# Shaping a minibinder against an HK97 gp10 family phage protein

The target is an HK97 gp10 family phage protein from Atopobium, possibly a single domain of it, and the binder is an 89-residue helical miniprotein.

Target: MRVVHQFGGVSIKELERRGDNALQAACFVTAENALSDCKPNIPYLNGDLIGSGKTKPGQTDCEIMWGTDDDTAKYARYQYYTKGLTHPKQGSDHWFEKTRAVRKDAWGKIFAQKAKEMMG

Starting binder: MSKEEIEEFVYSNPEIKEEERKELLERAEEFLEELEEIKEEISDVEELIEEAIDIIEDYLEEASERDVEFARALMRVFLKILKNLLKKR

The predicted pose of the binder on its target:
Amino acid sequence: MRVVHQFGGVSIKELERRGDNALQAACFVTAENALSDCKPNIPYLNGDLIGSGKTKPGQTDCEIMWGTDDDTAKYARYQYYTKGLTHPKQGSDHWFEKTRAVRKDAWGKIFAQKAKEMMG
Amino acid sequence: MSKEEIEEFVYSNPEIKEEERKELLERAEEFLEELEEIKEEISDVEELIEEAIDIIEDYLEEASERDVEFARALMRVFLKILKNLLKKR
């Protein structure tokens, strides 16, 4: 397609692609780091809960999920939302929020650094 | 984007607090003003884009000191504003 390349669709579409790619990558890299940071705070029985953690990248966000099958999902919800449980090896309820309380500044820096790398 | 459209888009970020939405709106209005200034000074679209990206990066550095959700929301809003301004050209 021949459109005016100085202000035509090609240049504007490349900006859209650069910005969208940068946002997506920054979200993904930050979410992967957050998933890893959560591991010490996740209750440990046999490792199934920790091992069920995955990211699901979107265009403008990235989800972090635990409990990808029915049995692990029920266990994840129980462990996450039930306060007062004993976790003799490691972990807590609401492990994402507790991890974020300590790591949110680092996650912000990771996000910005990756976004700048991809836009630059 | 009109001021009303920016406000609607800012308030479509449910993951950030009301106080943060108000701050994001202020930053978005500042960004739009800066874009209008450089649009009058820079006629080359590619040069305008690169200057706008530099401005976004400066705002992102400041936003990263808040938290990642604020930085993400800011980036979404600012890219939208820039895309809309460029489509009007």

All structures and binding effects here are model predictions, and experiments might show otherwise.

The site is mostly helical. Binder helix 4 runs along the target's Ile12, Leu15, Gly19 and Leu23 and reaches a hydrophobic patch of Cys27, Thr30, Trp107 and Phe111, beside the loop bearing Thr60. Binder helix 3 lies against the target's Gly108 and Met119 and forms salt bridges with its Arg18 and Lys116. Each design mutates the incumbent, the best binder so far, initially the starting sequence.

## Arg66Gln + Arg72Leu + Leu82Val

This design is predicted to underperform the incumbent. On binder helix 4, Arg72 packs against the target's Cys27 and Phe111 and hydrogen-bonds to the backbone of its Thr60. Leucine keeps the packing but cannot donate that bond, a plausible cost. The smaller Val82 still meets the target's Leu15, and position 66 is peripheral with either side chain.

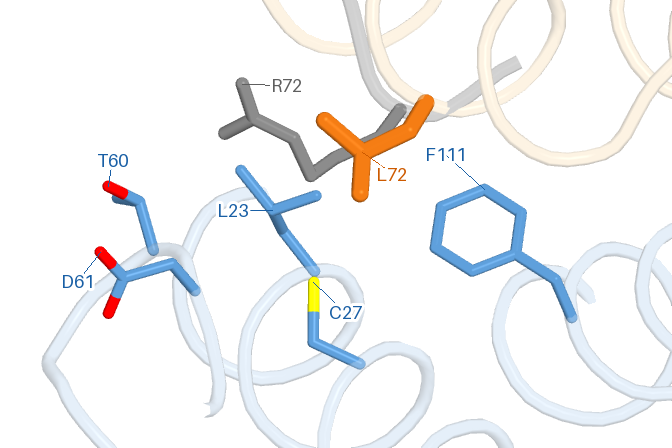
Arg72Leu near the target's Cys27, Thr60 and Phe111, with the old side chain gray, the new one orange and target residues blue. Throughout, dashed lines are the polar contacts of just the one model drawn; some don't hold up in repeat predictions, and the text doesn't count them.

## Glu50Tyr + Glu57Tyr + Arg72Val

For this binder, predicted association is strongly disfavored relative to the incumbent. On helix 3, Tyr50 gives up the salt bridge to the target's Arg18, while Tyr57 keeps the target's Lys116 but loses Met119. Val72 cannot bond to the target's Thr60, although the binder's Arg76 takes over that role. The cost may be spread across both helices.

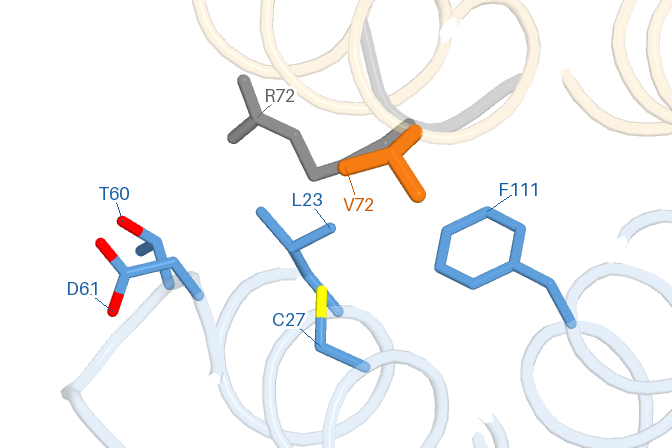
Arg72Val beside the target's Cys27, Thr60 and Phe111.

## Glu61Trp + Ala71Tyr + Leu86Trp

These mutations sharply reduce predicted binding, and no reliable bound arrangement emerges. In the incumbent, Glu61 pairs with the target's Lys116, Ala71 rests on its Phe111, and Leu86 covers its Ile12. Large aromatic rings may crowd these places, but the damage cannot be traced to any one.

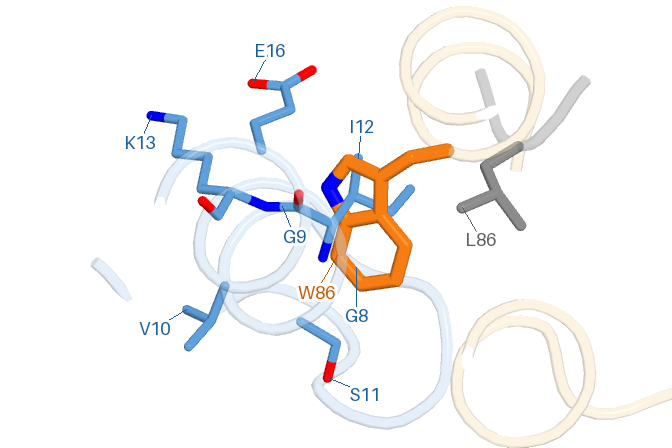
Leu86Trp, overlaid on the incumbent's pose, near the target's Ile12 and Glu16.

## Val45Ser + Met75Trp + Leu86Ser

This combination is expected to weaken binding. The binder's flexible Met75 sits centrally among the target's Ala22, Leu23, Phe111, Ala115 and Met119. Tryptophan gains a hydrogen bond to the target's Gly19 backbone but leaves Phe111 and Ala115. The binder shifts and loses its salt bridges to the target's Arg18 and Lys116, suggesting that the rigid ring fits poorly. Ser86 offers the target's Ile12 less nonpolar surface, and Ser45 only grazes the target.

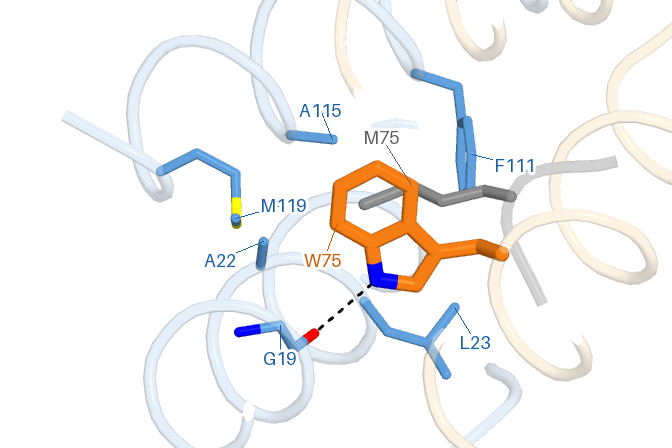
Met75Trp among the target's Gly19, Leu23, Phe111 and Met119.

## Glu65Asn + Arg66Gln + Leu79Pro

This design is predicted to roughly match the incumbent, which stays. Asn65 gains a hydrogen bond to the target's Lys109, and Gln66 makes no lasting contact. Pro79 mostly gives up leucine's packing on the target's Gly19, and the bridge to its Arg18 disappears. Gains may offset losses, though such tolerance of a helical proline is surprising.

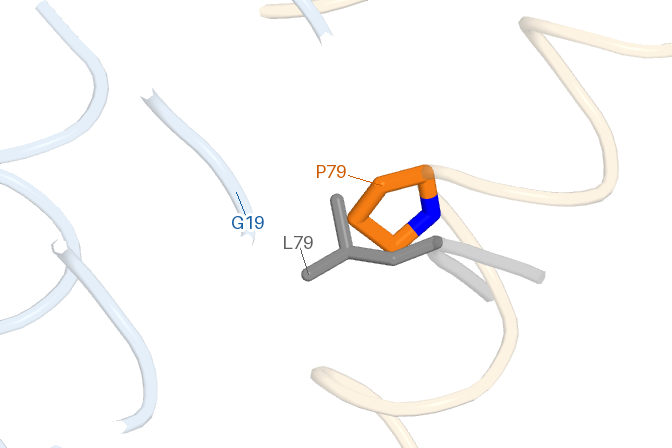
Leu79Pro opposite the target's Gly19.

## Glu50Asp + Val68His + Arg72Leu

Predicted association is strongly disfavored for this binder. Asp50 preserves the bridge to the target's Arg18. Val68 fits against the target's Thr30, Trp107 and Phe111, whereas the more polar histidine loses Phe111. Leu72 adds contact with the target's Leu23 but forfeits the bond to Thr60. The two changes around the hydrophobic patch are the likelier causes.

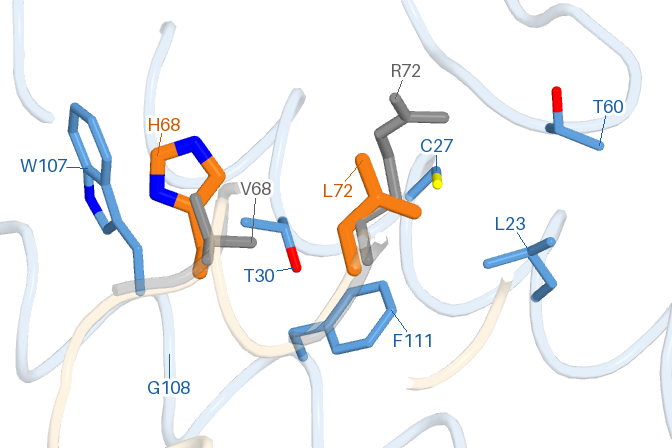
Arg72Leu and Val68His near the target's Thr30, Thr60, Trp107 and Phe111.

## Ser64Asp + Arg76Lys + Leu86Ala

In this binder, the mutations reduce predicted binding. Asp64 trades serine's packing on the target's Gly108 for packing and a backbone hydrogen bond with Lys109. Lys76 keeps arginine's contact with the target's Thr60, while Ala86 scarcely reaches its Ile12. Uncovering that isoleucine could be costly, as could placing a carboxylate so close to the target's helix.

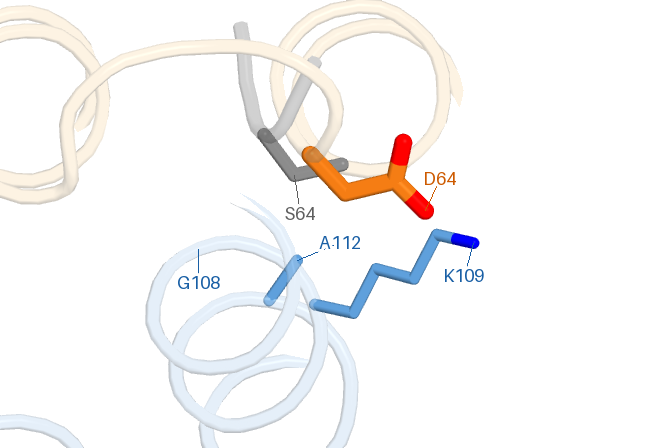
Ser64Asp beside the target's Gly108, Lys109 and Ala112.

## Glu57Asp + Val68Ile + Arg72Met

This set is expected to weaken binding. The shorter Asp57 loses the target's Met119, while Ile68 keeps valine's partners and adds its Gly108. Met72 packs as arginine did, but the bond to the target's Thr60 again passes to Arg76. Every design replacing Arg72 so far has fallen behind, which suggests, without isolating it, that this residue matters.

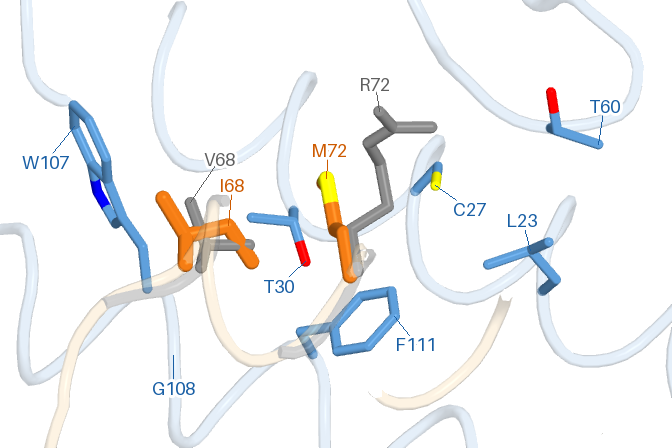
Val68Ile and Arg72Met near the target's Thr60, Trp107, Gly108 and Phe111.

## Val45Gln + Glu46Gln + Arg76Phe

The predicted standing of this design is about level with the incumbent, so it is not kept. At the start of helix 3, Gln45 brushes the target's Ile12 and Gln46 stays clear. Phe76 retains the target's Thr60 and adds Leu23 without net benefit, suggesting that position 76 needs no charge while Arg72 is present.

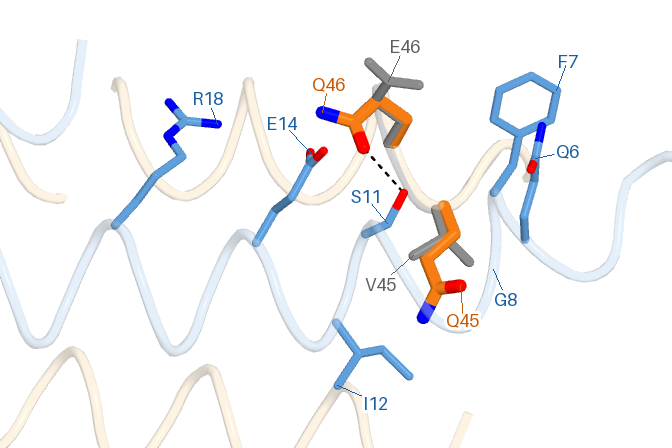
Glu46Gln and Val45Gln near the target's Phe7, Ser11 and Ile12.

## Glu50Asp + Glu61Tyr + Ser64Gly

For this binder, predicted association is on par with the incumbent, which remains in place. Asp50 again pairs with the target's Arg18. Tyr61 abandons the bridge to the target's Lys116, and Gly64 only skims its Gly108. That bridge appears dispensable, although new packing elsewhere, including the binder's Ile53 against Arg18, may compensate.

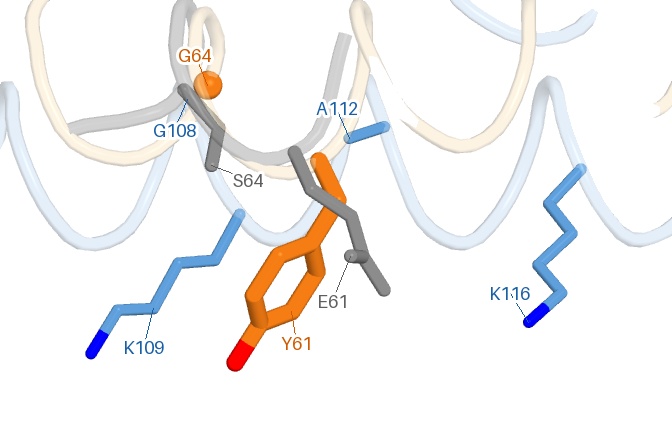
Ser64Gly and Glu61Tyr near the target's Gly108, Ala112 and Lys116.

## Glu50Arg + Glu65Asp + Leu82Glu

These mutations greatly reduce predicted binding, leaving no dependable model of the complex. Arg50 would set a positive charge against the target's Arg18, and Glu82 would put a carboxylate where leucine covers its Leu15. Either seems more disruptive than shortening the binder's Glu65, which only grazes the target's Asp105.

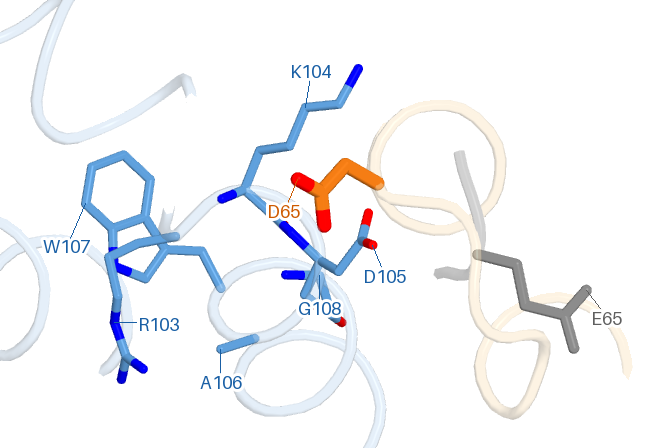
Glu65Asp, overlaid on the incumbent's pose, near the target's Lys104, Asp105 and Gly108.

## Leu60Pro + Asp67Thr + Leu82Phe

This combination is expected to weaken binding severely, and its placement on the target is uncertain. Pro60 may distort helix 3 where leucine lightly touches the target's Phe111 and Ala112. Phe82 may be too bulky against the target's Leu15, and Thr67 alters the loop between the binding helices. None of these explanations is established.

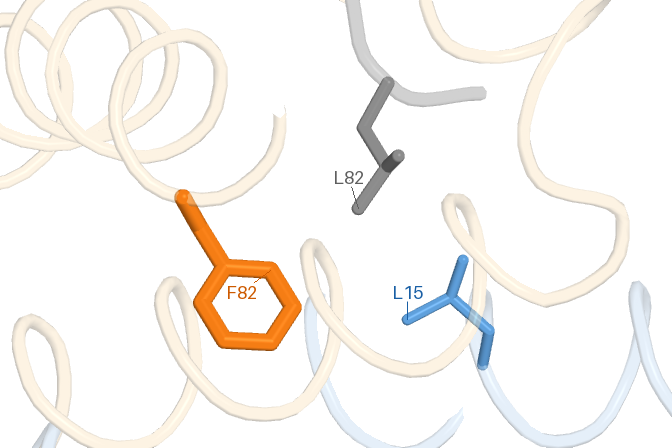
Leu82Phe, overlaid on the incumbent's pose, beside the target's Leu15.

## Ser43Pro + Val45Asp + Glu57Leu

This design is predicted to outperform the incumbent and replaces it. Leu57 packs against the target's Lys116 and Met119, as glutamate did, but its nonpolar surface plausibly suits methionine and the lysine's hydrocarbon stem better. Tyrosine and aspartate both lost Met119. Asp45 gains contact with the target's Phe7, and Pro43 lies in a loop off the interface, so credit cannot go to leucine alone. The gain comes despite losing the bridge from the binder's Glu61 to Lys116.

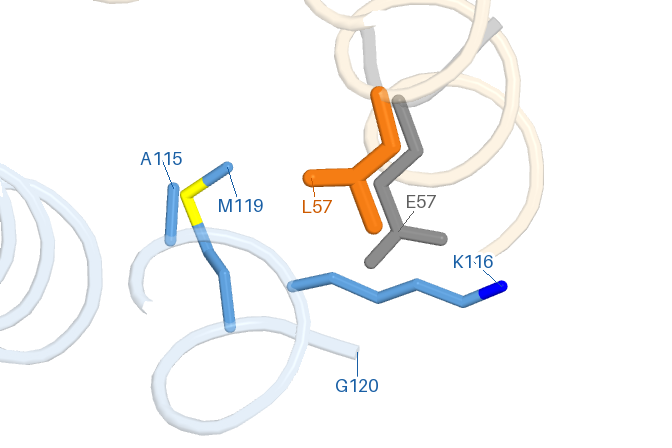
Glu57Leu beside the target's Lys116 and Met119.

## Leu79Ile + Lys83Tyr + Arg89Ile

For this binder, predicted association is strongly disfavored relative to the new incumbent. Ile79 still packs on the target's Gly19, and position 89 remains free. Tyr83 touches the target's Ile12 and Glu16 but loses lysine's salt bridge to Asp20. Removing a positive charge beside these acidic residues is a likely cost, though the contacts hardly explain its size.

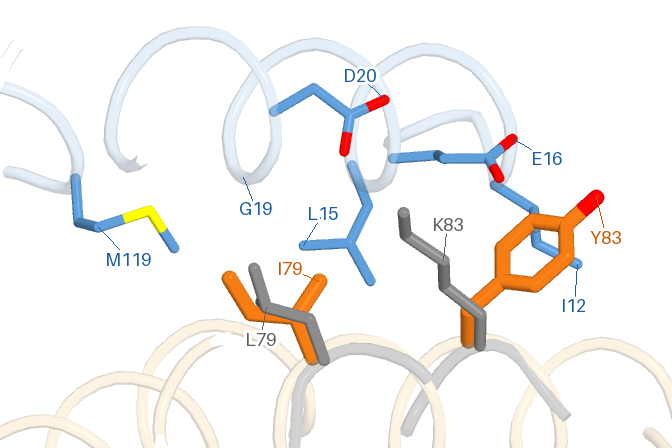
Lys83Tyr and Leu79Ile near the target's Ile12, Glu16, Gly19 and Asp20.

## Leu79Gly + Lys87Leu + Arg89Tyr

Here the mutations sharply reduce predicted binding. Gly79 loses contact with the target's Gly19, Leu87 meets its Ile12 as lysine did, and Tyr89 stays unengaged. The binder shifts, Met75 leaves the target's Met119, and Lys83 switches from the target's Asp20 to Glu16. Lost packing alone is an incomplete explanation, since the Pro79 design held level. This design and the previous one also both remove positive charge from the binder's C-terminal end.

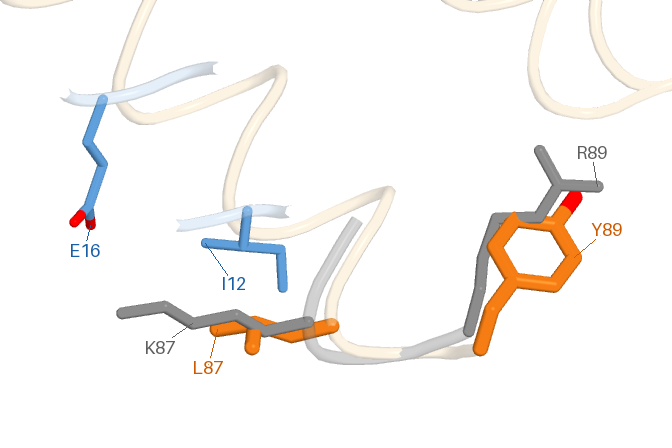
Lys87Leu and Arg89Tyr near the target's Ile12 and Glu16.

## Ser64Ala + Ala71Gly + Lys88Gln

This set is expected to improve binding and becomes the incumbent. Ala64 keeps serine's contact with the target's Gly108, offering a small, helix-favoring methyl group. Gly71 largely withdraws from the target's Phe111, and position 88 makes no steady contact either way. The binder's Glu65, Val68 and Lys83 gain packing on the target's Lys109, Thr30 and Ile12 respectively, while Met75 loses its Ala22 and Phe111. Small side chains may let the helices settle more comfortably, but no mutation is isolated.

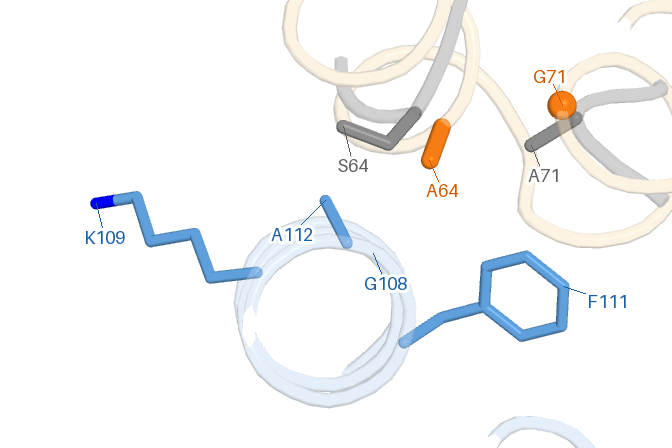
Ser64Ala and Ala71Gly near the target's Gly108 and Phe111.

## Glu37Lys + Leu74Met + Arg76Lys

This design is predicted to roughly match the incumbent and is not adopted. Positions 37 and 74 lack steady target contacts before and after. Lys76 packs on the target's Leu23 just as arginine now does, consistent with a tolerant position.

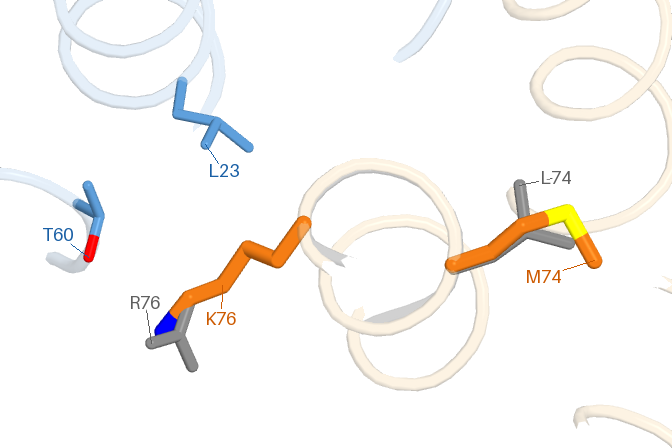
Arg76Lys and Leu74Met, with the target's Leu23 and Thr60.

## The resulting binder

The best design carries Ser43Pro + Val45Asp + Glu57Leu + Ser64Ala + Ala71Gly + Lys88Gln. It is predicted to bind better than the starting sequence, through a confidently modelled interface.

Final binder: MSKEEIEEFVYSNPEIKEEERKELLERAEEFLEELEEIKEEIPDDEELIEEAIDIILDYLEEAAERDVEFGRALMRVFLKILKNLLKQR

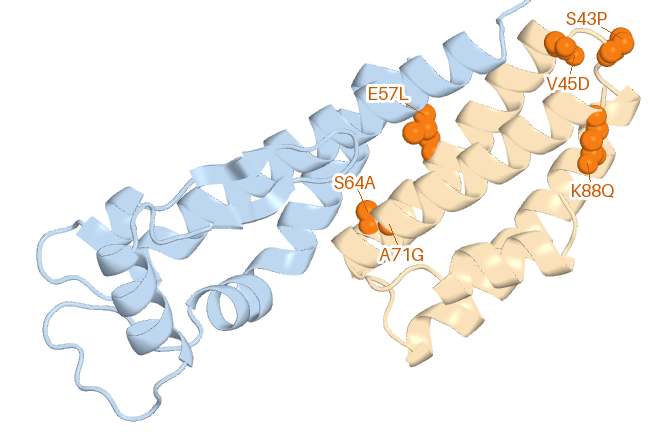
The final complex, with the target pale blue, the binder pale orange and side chains that differ from the start as orange spheres.

## What this target wants

Because mutations came in groups, each preference is an inference. The predictions favor an aliphatic ridge along binder helix 4: Val68 against the target's Trp107 and Phe111, flexible Met75 between its Leu23 and Met119, and Leu79, Leu82 and Leu86 over its Gly19, Leu15 and Ile12. On helix 3, they favor Ile53 and Leu57 against the target's Met119. Small residues suit binder positions 64 and 71, opposite the target's Gly108 and Phe111.

The favored polar anchors are Arg72 for the target's Thr60 backbone, an acid at binder position 50 for its Arg18, and Lys83 near its Glu16 and Asp20. Position 76 is permissive, and the salt bridge from position 61 seems optional.

The predictions argue against bulky aromatics at binder positions 71, 75, 82 and 86, polar or truncated side chains along the ridge, and a positive charge facing the target's Arg18.